The binder covered a patch of a GCN5-related N-acetyltransferase from an unclassified Nocardioides. At its center lay a helix exposing a histidine and several small side chains. A glycine-rich loop with nearby arginines bordered one side, and strands and loops bearing aspartates bordered another.

Target sequence: MDACDGGPRGGYGPRVTTDLTASWPAQSTDELRAGLQGLLRDVVRAGGAVGWLEPPGRADTDSWLDRLTAQQQAGDAGLVVIGDPVAPLAMGTWRRVDRQVHRHVAEIAKVMSHPRARGRGLGRRVTTELLAALPAAGIEIVTLATRGNNHAAMALYTSLGFREYGRIPDGIMVGDDRYDDVRFVLSIE

Starting binder, a 63-residue minibinder with three helices: MKVKVKELTRKEELAMSEEEGKEYFERMAEQYRNDPDLGIPEDQVDEIAQKFFENWKEQKKRR

The two are predicted to dock like this:
Amino acid sequence: MDACDGGPRGGYGPRVTTDLTASWPAQSTDELRAGLQGLLRDVVRAGGAVGWLEPPGRADTDSWLDRLTAQQQAGDAGLVVIGDPVAPLAMGTWRRVDRQVHRHVAEIAKVMSHPRARGRGLGRRVTTELLAALPAAGIEIVTLATRGNNHAAMALYTSLGFREYGRIPDGIMVGDDRYDDVRFVLSIE
Amino acid sequence: MKVKVKELTRKEELAMSEEEGKEYFERMAEQYRNDPDLGIPEDQVDEIAQKFFENWKEQKKRR
């Protein structure tokens, strides 16, 4: 049944464009779940610090996505994905802080791009997509955390107006290595 | 000159002298000035690098 595949050649179209389509899936199809698991696996294999020491399996990423989807359905989270769902090139999330006195506060997390997508500005793009979506959810204060040696990420966030508000010395453990856990904040209008 | 700045562990960063730290963050600024992954306005790069250098000096003192 190929009549309605409408299969866009556009997913594999012009190589010269650097502006890839962003999508905001409200829940994850089996196809997207596989794509996101692949992205996380490849980022972890390349040494990315995204909450796993070993490349995660499908069960781990499905469990994480189920929790995120429940929050999305409540209007308390979002997921942005850059590129084709079968092989996403970048992703990021926001989540409202869940205490009643903090409903105007959200954390950005899981911002990453696939190693093959280096040089395309996707970390900045994901971050700006997230920031643009937050006012509609009533968010006024945005936080995030990064490793203290990730100066590229810290420079990106500083250039977007984030300020460091806290630092936990040696707060992140990766094997035998220790890194500061650096916390950033931005007030948005 | 095409100098690639190595990301250091916390231990390695704290081991730098002040002179080495100054050079490190200046080289970082040069590497990031036109980095398309970052998209940082060219005129902000030096200011950001100086801010990171001053913060590093402060963290080194607290040790």

All structures and changes in binding described here came from computer prediction, with no laboratory measurement. Each trial modified the working design, the best one so far, and was compared with it.

## Trial 1: position 24

Y to D at position 24 was predicted to destabilize the complex. The tyrosine, in the binder's second helix, had only grazed target H151, yet with aspartate the binder could not be placed reliably. So faint a contact did not explain the loss; the ring may have supported the binder's own fold. Y24 stayed.

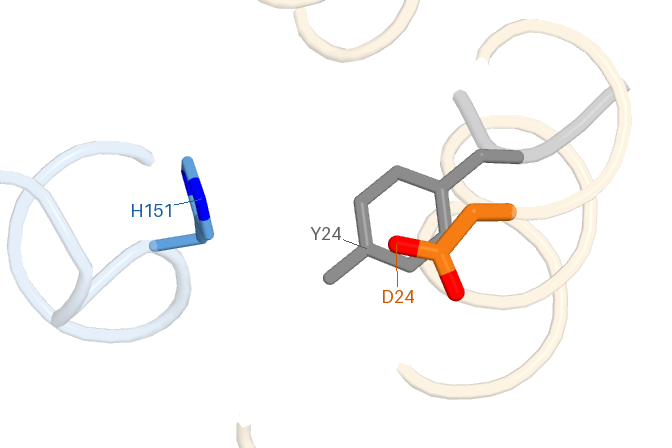
Y to D at position 24 near target H151, with the old side chain in gray, the new one in orange and target residues in blue. Here and below, any dashes link polar atoms that lie close in one sampled model; the text follows the consensus of the predictions, so the two can differ.

## Trial 2: position 7

Predicted binding held steady with E to Q at position 7. The glutamate, in the loop before the first helix, had brushed target N149 and N150. Glutamine, whose amide can donate a hydrogen bond, formed one with the N149 backbone. This brought no net benefit, and E7 was retained.

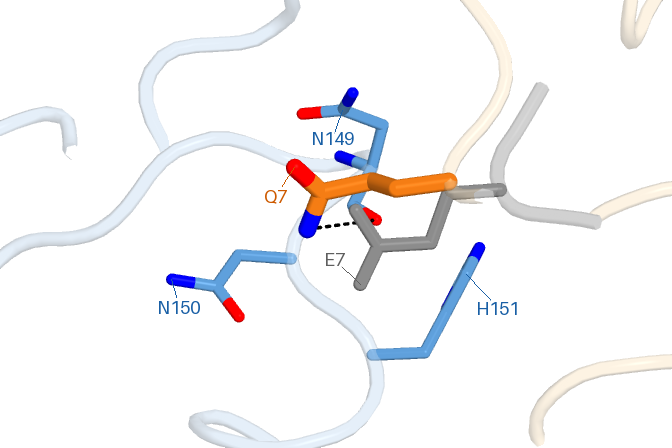
E to Q at position 7, with target N149, N150 and H151.

## Trial 3: position 40

I to T at position 40 was predicted to diminish binding. From the loop between the second and third helices, isoleucine had rested against target A155 and S159. The threonine variant yielded no dependable binding arrangement, suggesting that a smaller, more polar side chain covered this part of the target helix poorly. I40 was kept.

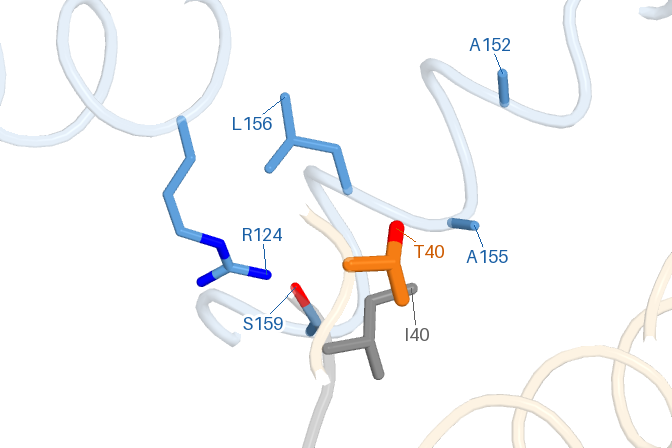
I to T at position 40, with target R124, A152, A155, L156 and S159.

## Trial 4: position 52

F to M at position 52 left the predicted stability of the complex about the same. The phenylalanine, in the third helix, had lain across target H151, M154 and A155, whereas methionine reached only H151. A flexible hydrophobic chain apparently sufficed despite its narrower coverage, but F52 remained.

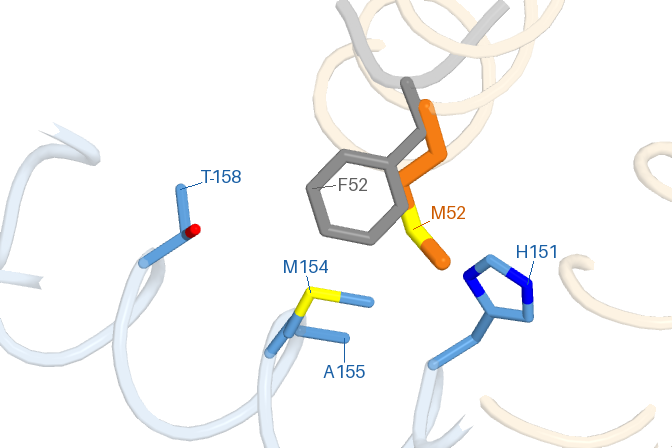
F to M at position 52, with target H151, M154, A155 and T158.

## Trial 5: position 55

No appreciable change in binding was predicted for N to R at position 55. This third-helix asparagine had only skimmed target R167. Arginine formed a salt bridge with target E164 and lay against R167, bringing like charges close together. Elsewhere, binder R10 gained a backbone-to-backbone hydrogen bond with target R178, and binder Q59 a hydrogen bond with target D180. Repulsion may have offset these gains, and the substitution was dropped.

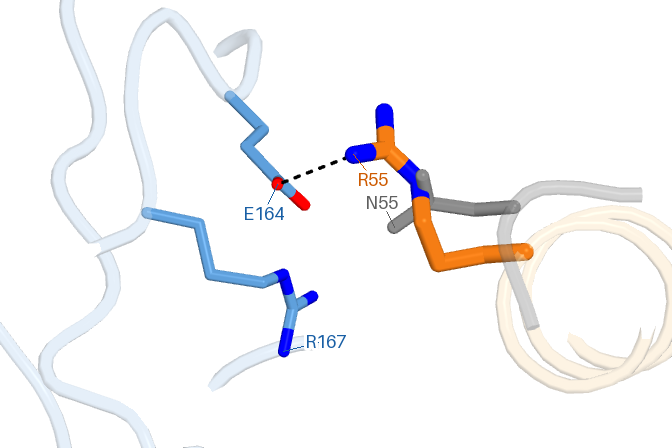
N to R at position 55, with target E164 and R167.

## Trial 6: position 36

P to Q at position 36 was predicted neither to boost nor to diminish binding. Proline had sat against G119 in the target's glycine-rich loop, while glutamine made only glancing contact with G119 and G121. The proline's rigidity and packing therefore seemed dispensable, although it stayed in the working design.

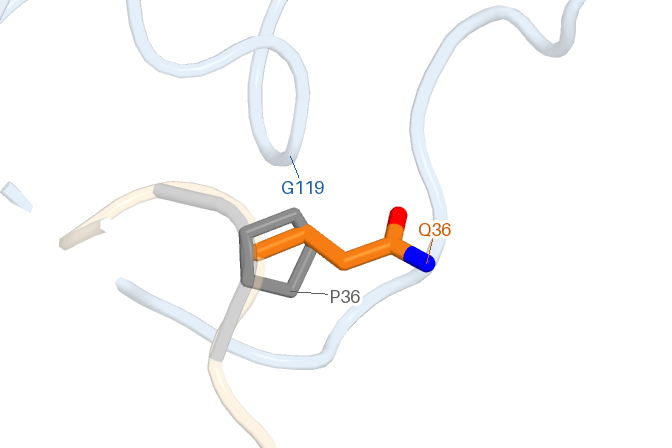
P to Q at position 36, with target G119.

## Trial 7: positions 37, 41 and 52

Three substitutions, D to Y at position 37, P to A at position 41 and F to L at position 52, were together predicted to destabilize the complex. Binder D37 had pressed against target R118 and G119 and hydrogen-bonded to the backbone of G119, R120 and G121. Binder P41 had lightly touched target R124, and F52 had covered part of the central helix.

No credible placement emerged for the variant. A carboxylate suits a loop lined with backbone NH groups, and tyrosine could hardly reproduce that arrangement, so losing D37 was a plausible cause. The trial could not separate the three substitutions, however, and all were discarded.

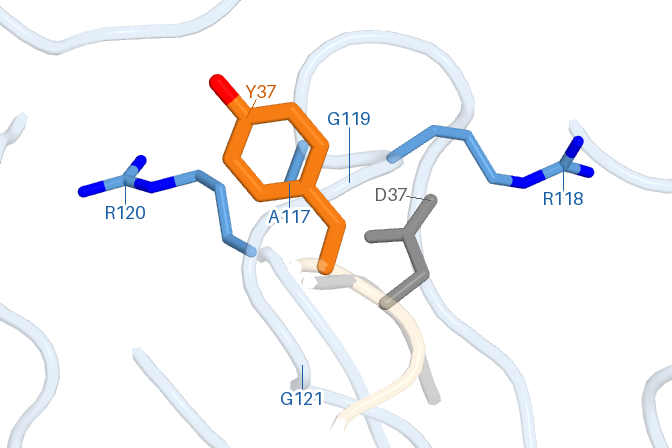
D to Y at position 37, with target A117, R118, G119, R120 and G121.

## Trial 8: position 38

The complex was predicted to be about as stable after L to I at position 38. This loop leucine had packed against target A152, with its backbone hydrogen-bonded to target R124. Isoleucine, which branches closer to the backbone, lost that bond and only grazed A152 and L156. Binder R10 meanwhile settled against target D180. The looser local fit seemed tolerable, but L38 was retained.

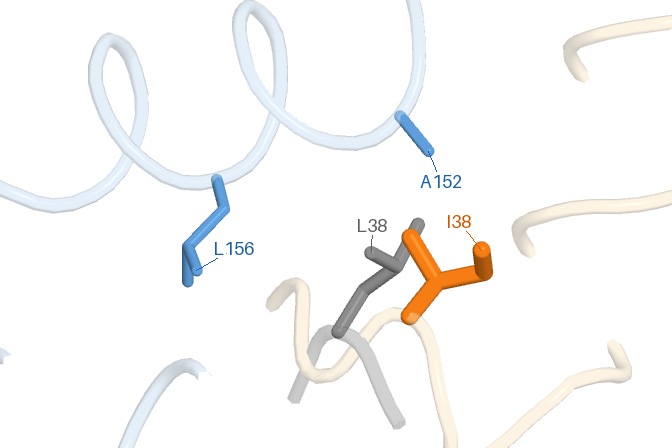
L to I at position 38, with target A152 and L156.

## Trial 9: position 28

M to T at position 28 made little difference to predicted binding. Methionine had extended from the second helix to target H151, and the shorter threonine had no lasting contact with the target. Binder R10 gained a backbone-to-backbone hydrogen bond with target R178. Binder F25, Y32 and F52 also bordered H151, which may have made the methionine's contact expendable. The working design was unchanged.

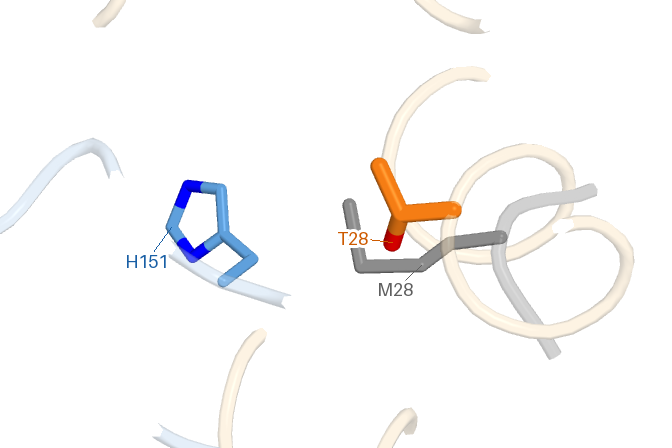
M to T at position 28, with target H151.

## Trial 10: position 55

N to S at position 55 was predicted to stabilize the complex. Serine, like asparagine, made only marginal contact with target R167, so the contacts offered no explanation. A small, uncharged residue may simply have been easier to accommodate there than either asparagine or arginine. S55 entered the working design.

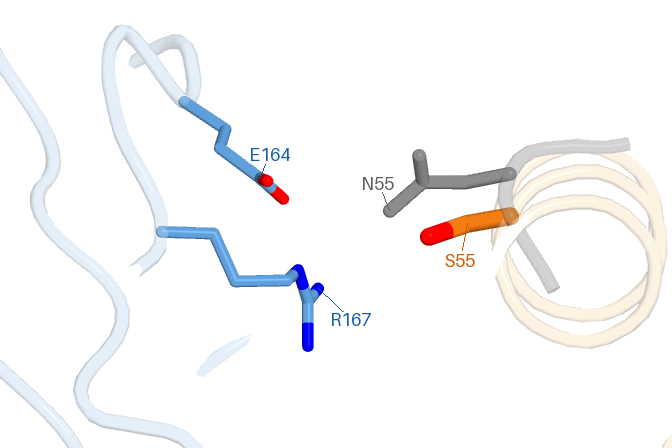
N to S at position 55, with target E164 and R167.

## Trial 11: position 52

Tried with S55 in place, F to M at position 52 again left predicted binding essentially unchanged. Methionine kept the contact with target H151 and gave up those with M154 and A155. The repeat supported the inference that an aromatic ring was optional here, though F52 was kept.

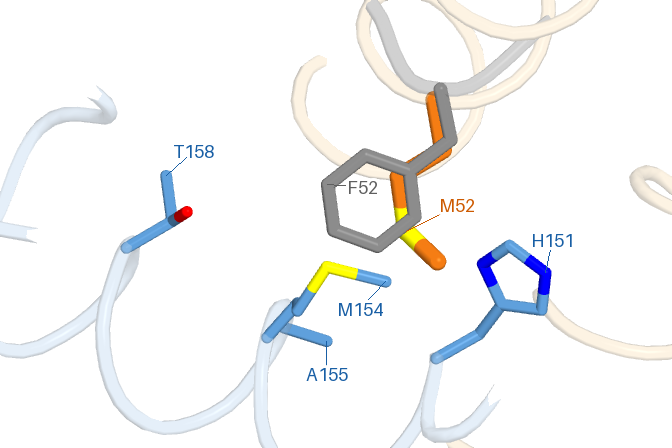
F to M at position 52, with target H151, M154, A155 and T158.

## Trial 12: position 10

R to K at position 10 was predicted to boost binding. In the working design, this first-helix arginine had lain against target D170 and formed a salt bridge with it. Lysine bridged both D170 and D180 and packed against D180. Binder E7 also gained a salt bridge with target R147 and closer contact with N149.

Lysine's compact charged tip may have fitted the aspartates better, letting the neighboring loop settle. Arginine had reached both aspartates in the starting design, though, so the added bridge was probably not the whole explanation. K10 was carried forward.

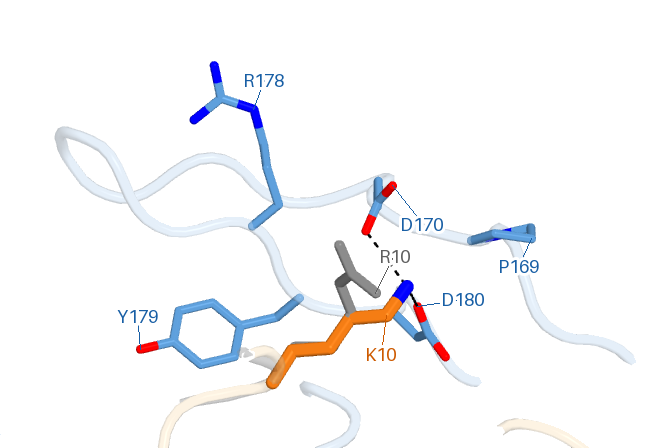
R to K at position 10, with target P169, D170, R178, Y179 and D180.

## Trial 13: position 40

I to L at position 40 was neutral for the predicted stability of the complex. Leucine stayed against target A155 but lost isoleucine's contact with S159. Set beside the threonine result, this suggested that hydrophobic bulk mattered more than exact branching. I40 remained.

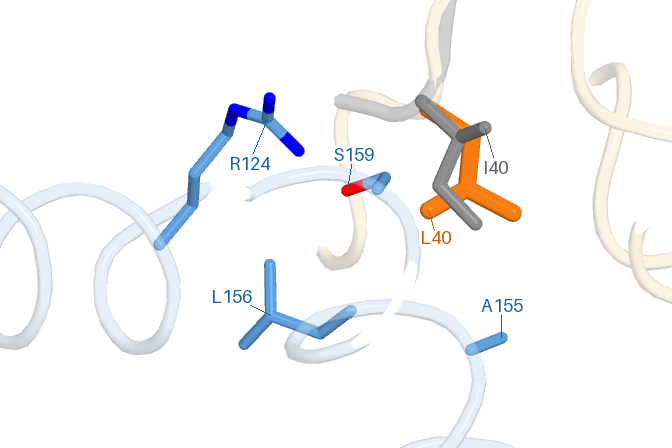
I to L at position 40, with target R124, A155, L156 and S159.

## Trial 14: position 32

Y to W at position 32 was predicted to boost binding greatly. In the working design, this second-helix tyrosine had covered target H151, A152 and A155 and hydrogen-bonded to the A152 backbone. Tryptophan covered the same residues without that bond. Nearby, binder D37 gained a backbone-to-backbone hydrogen bond with target R124, I40 reached target L156, and Q44 came to rest on target S159.

The small alanine side chains left room for a broad ring, and the indole probably filled it more completely, helping adjacent residues seat against the target. W32 was adopted.

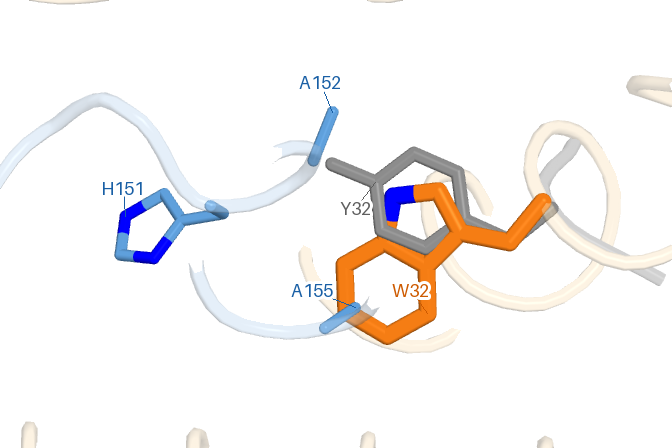
Y to W at position 32, with target H151, A152 and A155.

## Trial 15: position 44

A less stable complex was predicted for Q to Y at position 44. Glutamine, in the third helix, had lain against target S159, whereas tyrosine held no consistent contact with the target. The rigid ring may have been unable to follow the flexible glutamine into this polar edge of the interface. Q44 stayed.

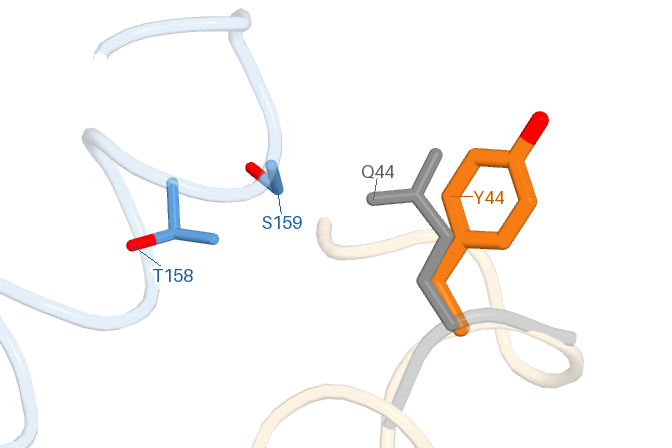
Q to Y at position 44, with target T158 and S159.

## Trial 16: positions 28, 38 and 63

M to L at position 28, L to F at position 38 and R to Q at position 63 were jointly predicted to stabilize the complex. L28 preserved the packing on target H151. F38 preserved that on target A152 but lost the backbone hydrogen bond to R124. The terminal residue 63 had no sustained target contact in either form.

Binder P41 gained packing on target R124, while three contacts lapsed: P36 with target G119, I40 with target L156, and the D37 backbone bond to target R124. These shifts did not clearly explain the gain, and no substitution could be credited alone. All three were kept.

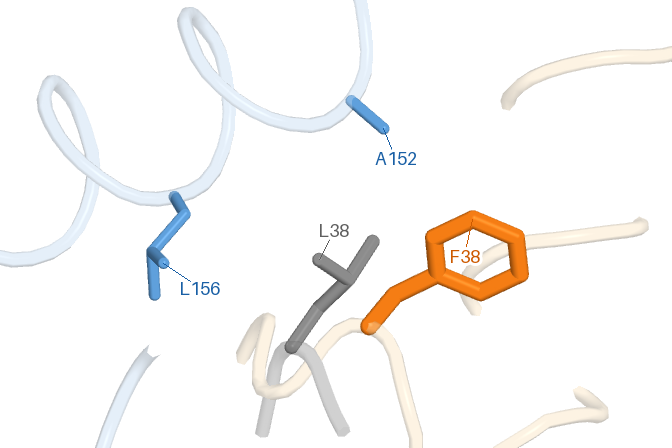
L to F at position 38, with target A152 and L156.

## The final design

The last trial produced the best design overall: MKVKVKELTKKEELAMSEEEGKEYFERLAEQWRNDPDFGIPEDQVDEIAQKFFESWKEQKKRQ

It differed from the start by K10, L28, W32, F38, S55 and Q63. It was predicted to bind far better than the starting binder, and its interface was modelled with confidence.

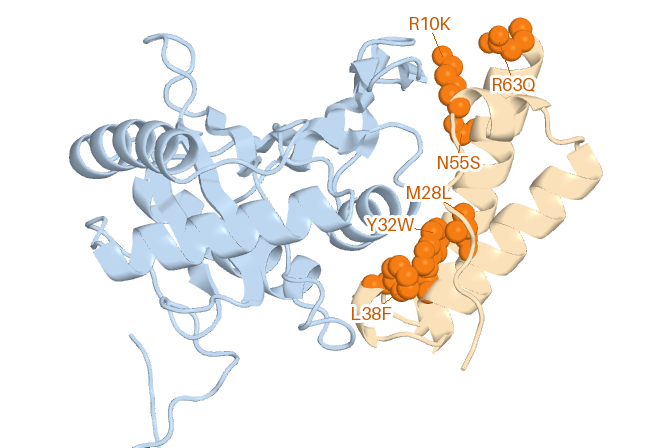
The whole final complex, with the target in pale blue, the binder in pale orange and side chains that differ from the start as orange spheres.

## What the target wants

The predictions favored hydrophobic cover over target H151, A152 and A155, above all from tryptophan at binder position 32. Binder F25, L28, F38, I40, I48 and F52 completed that cover. Position 40 accepted isoleucine or leucine, position 52 tolerated methionine, and positions 28 and 38 allowed some variation.

Around this center, the predictions favored lysine at binder position 10 for target D170 and D180, a small serine at 55, and glutamine at 44 beside target S159. Binder E7 paired with target R147, and binder D37 held the backbone of target G119 to G121, making it prudent to preserve although it was never changed alone.

The substitutions to avoid, according to the predictions, were aspartate at 24, threonine at 40, tyrosine at 44, and the combination of Y37, A41 and L52. An added hydrogen bond or salt bridge did not by itself ensure better predicted binding, particularly where it placed a positive charge beside target R167.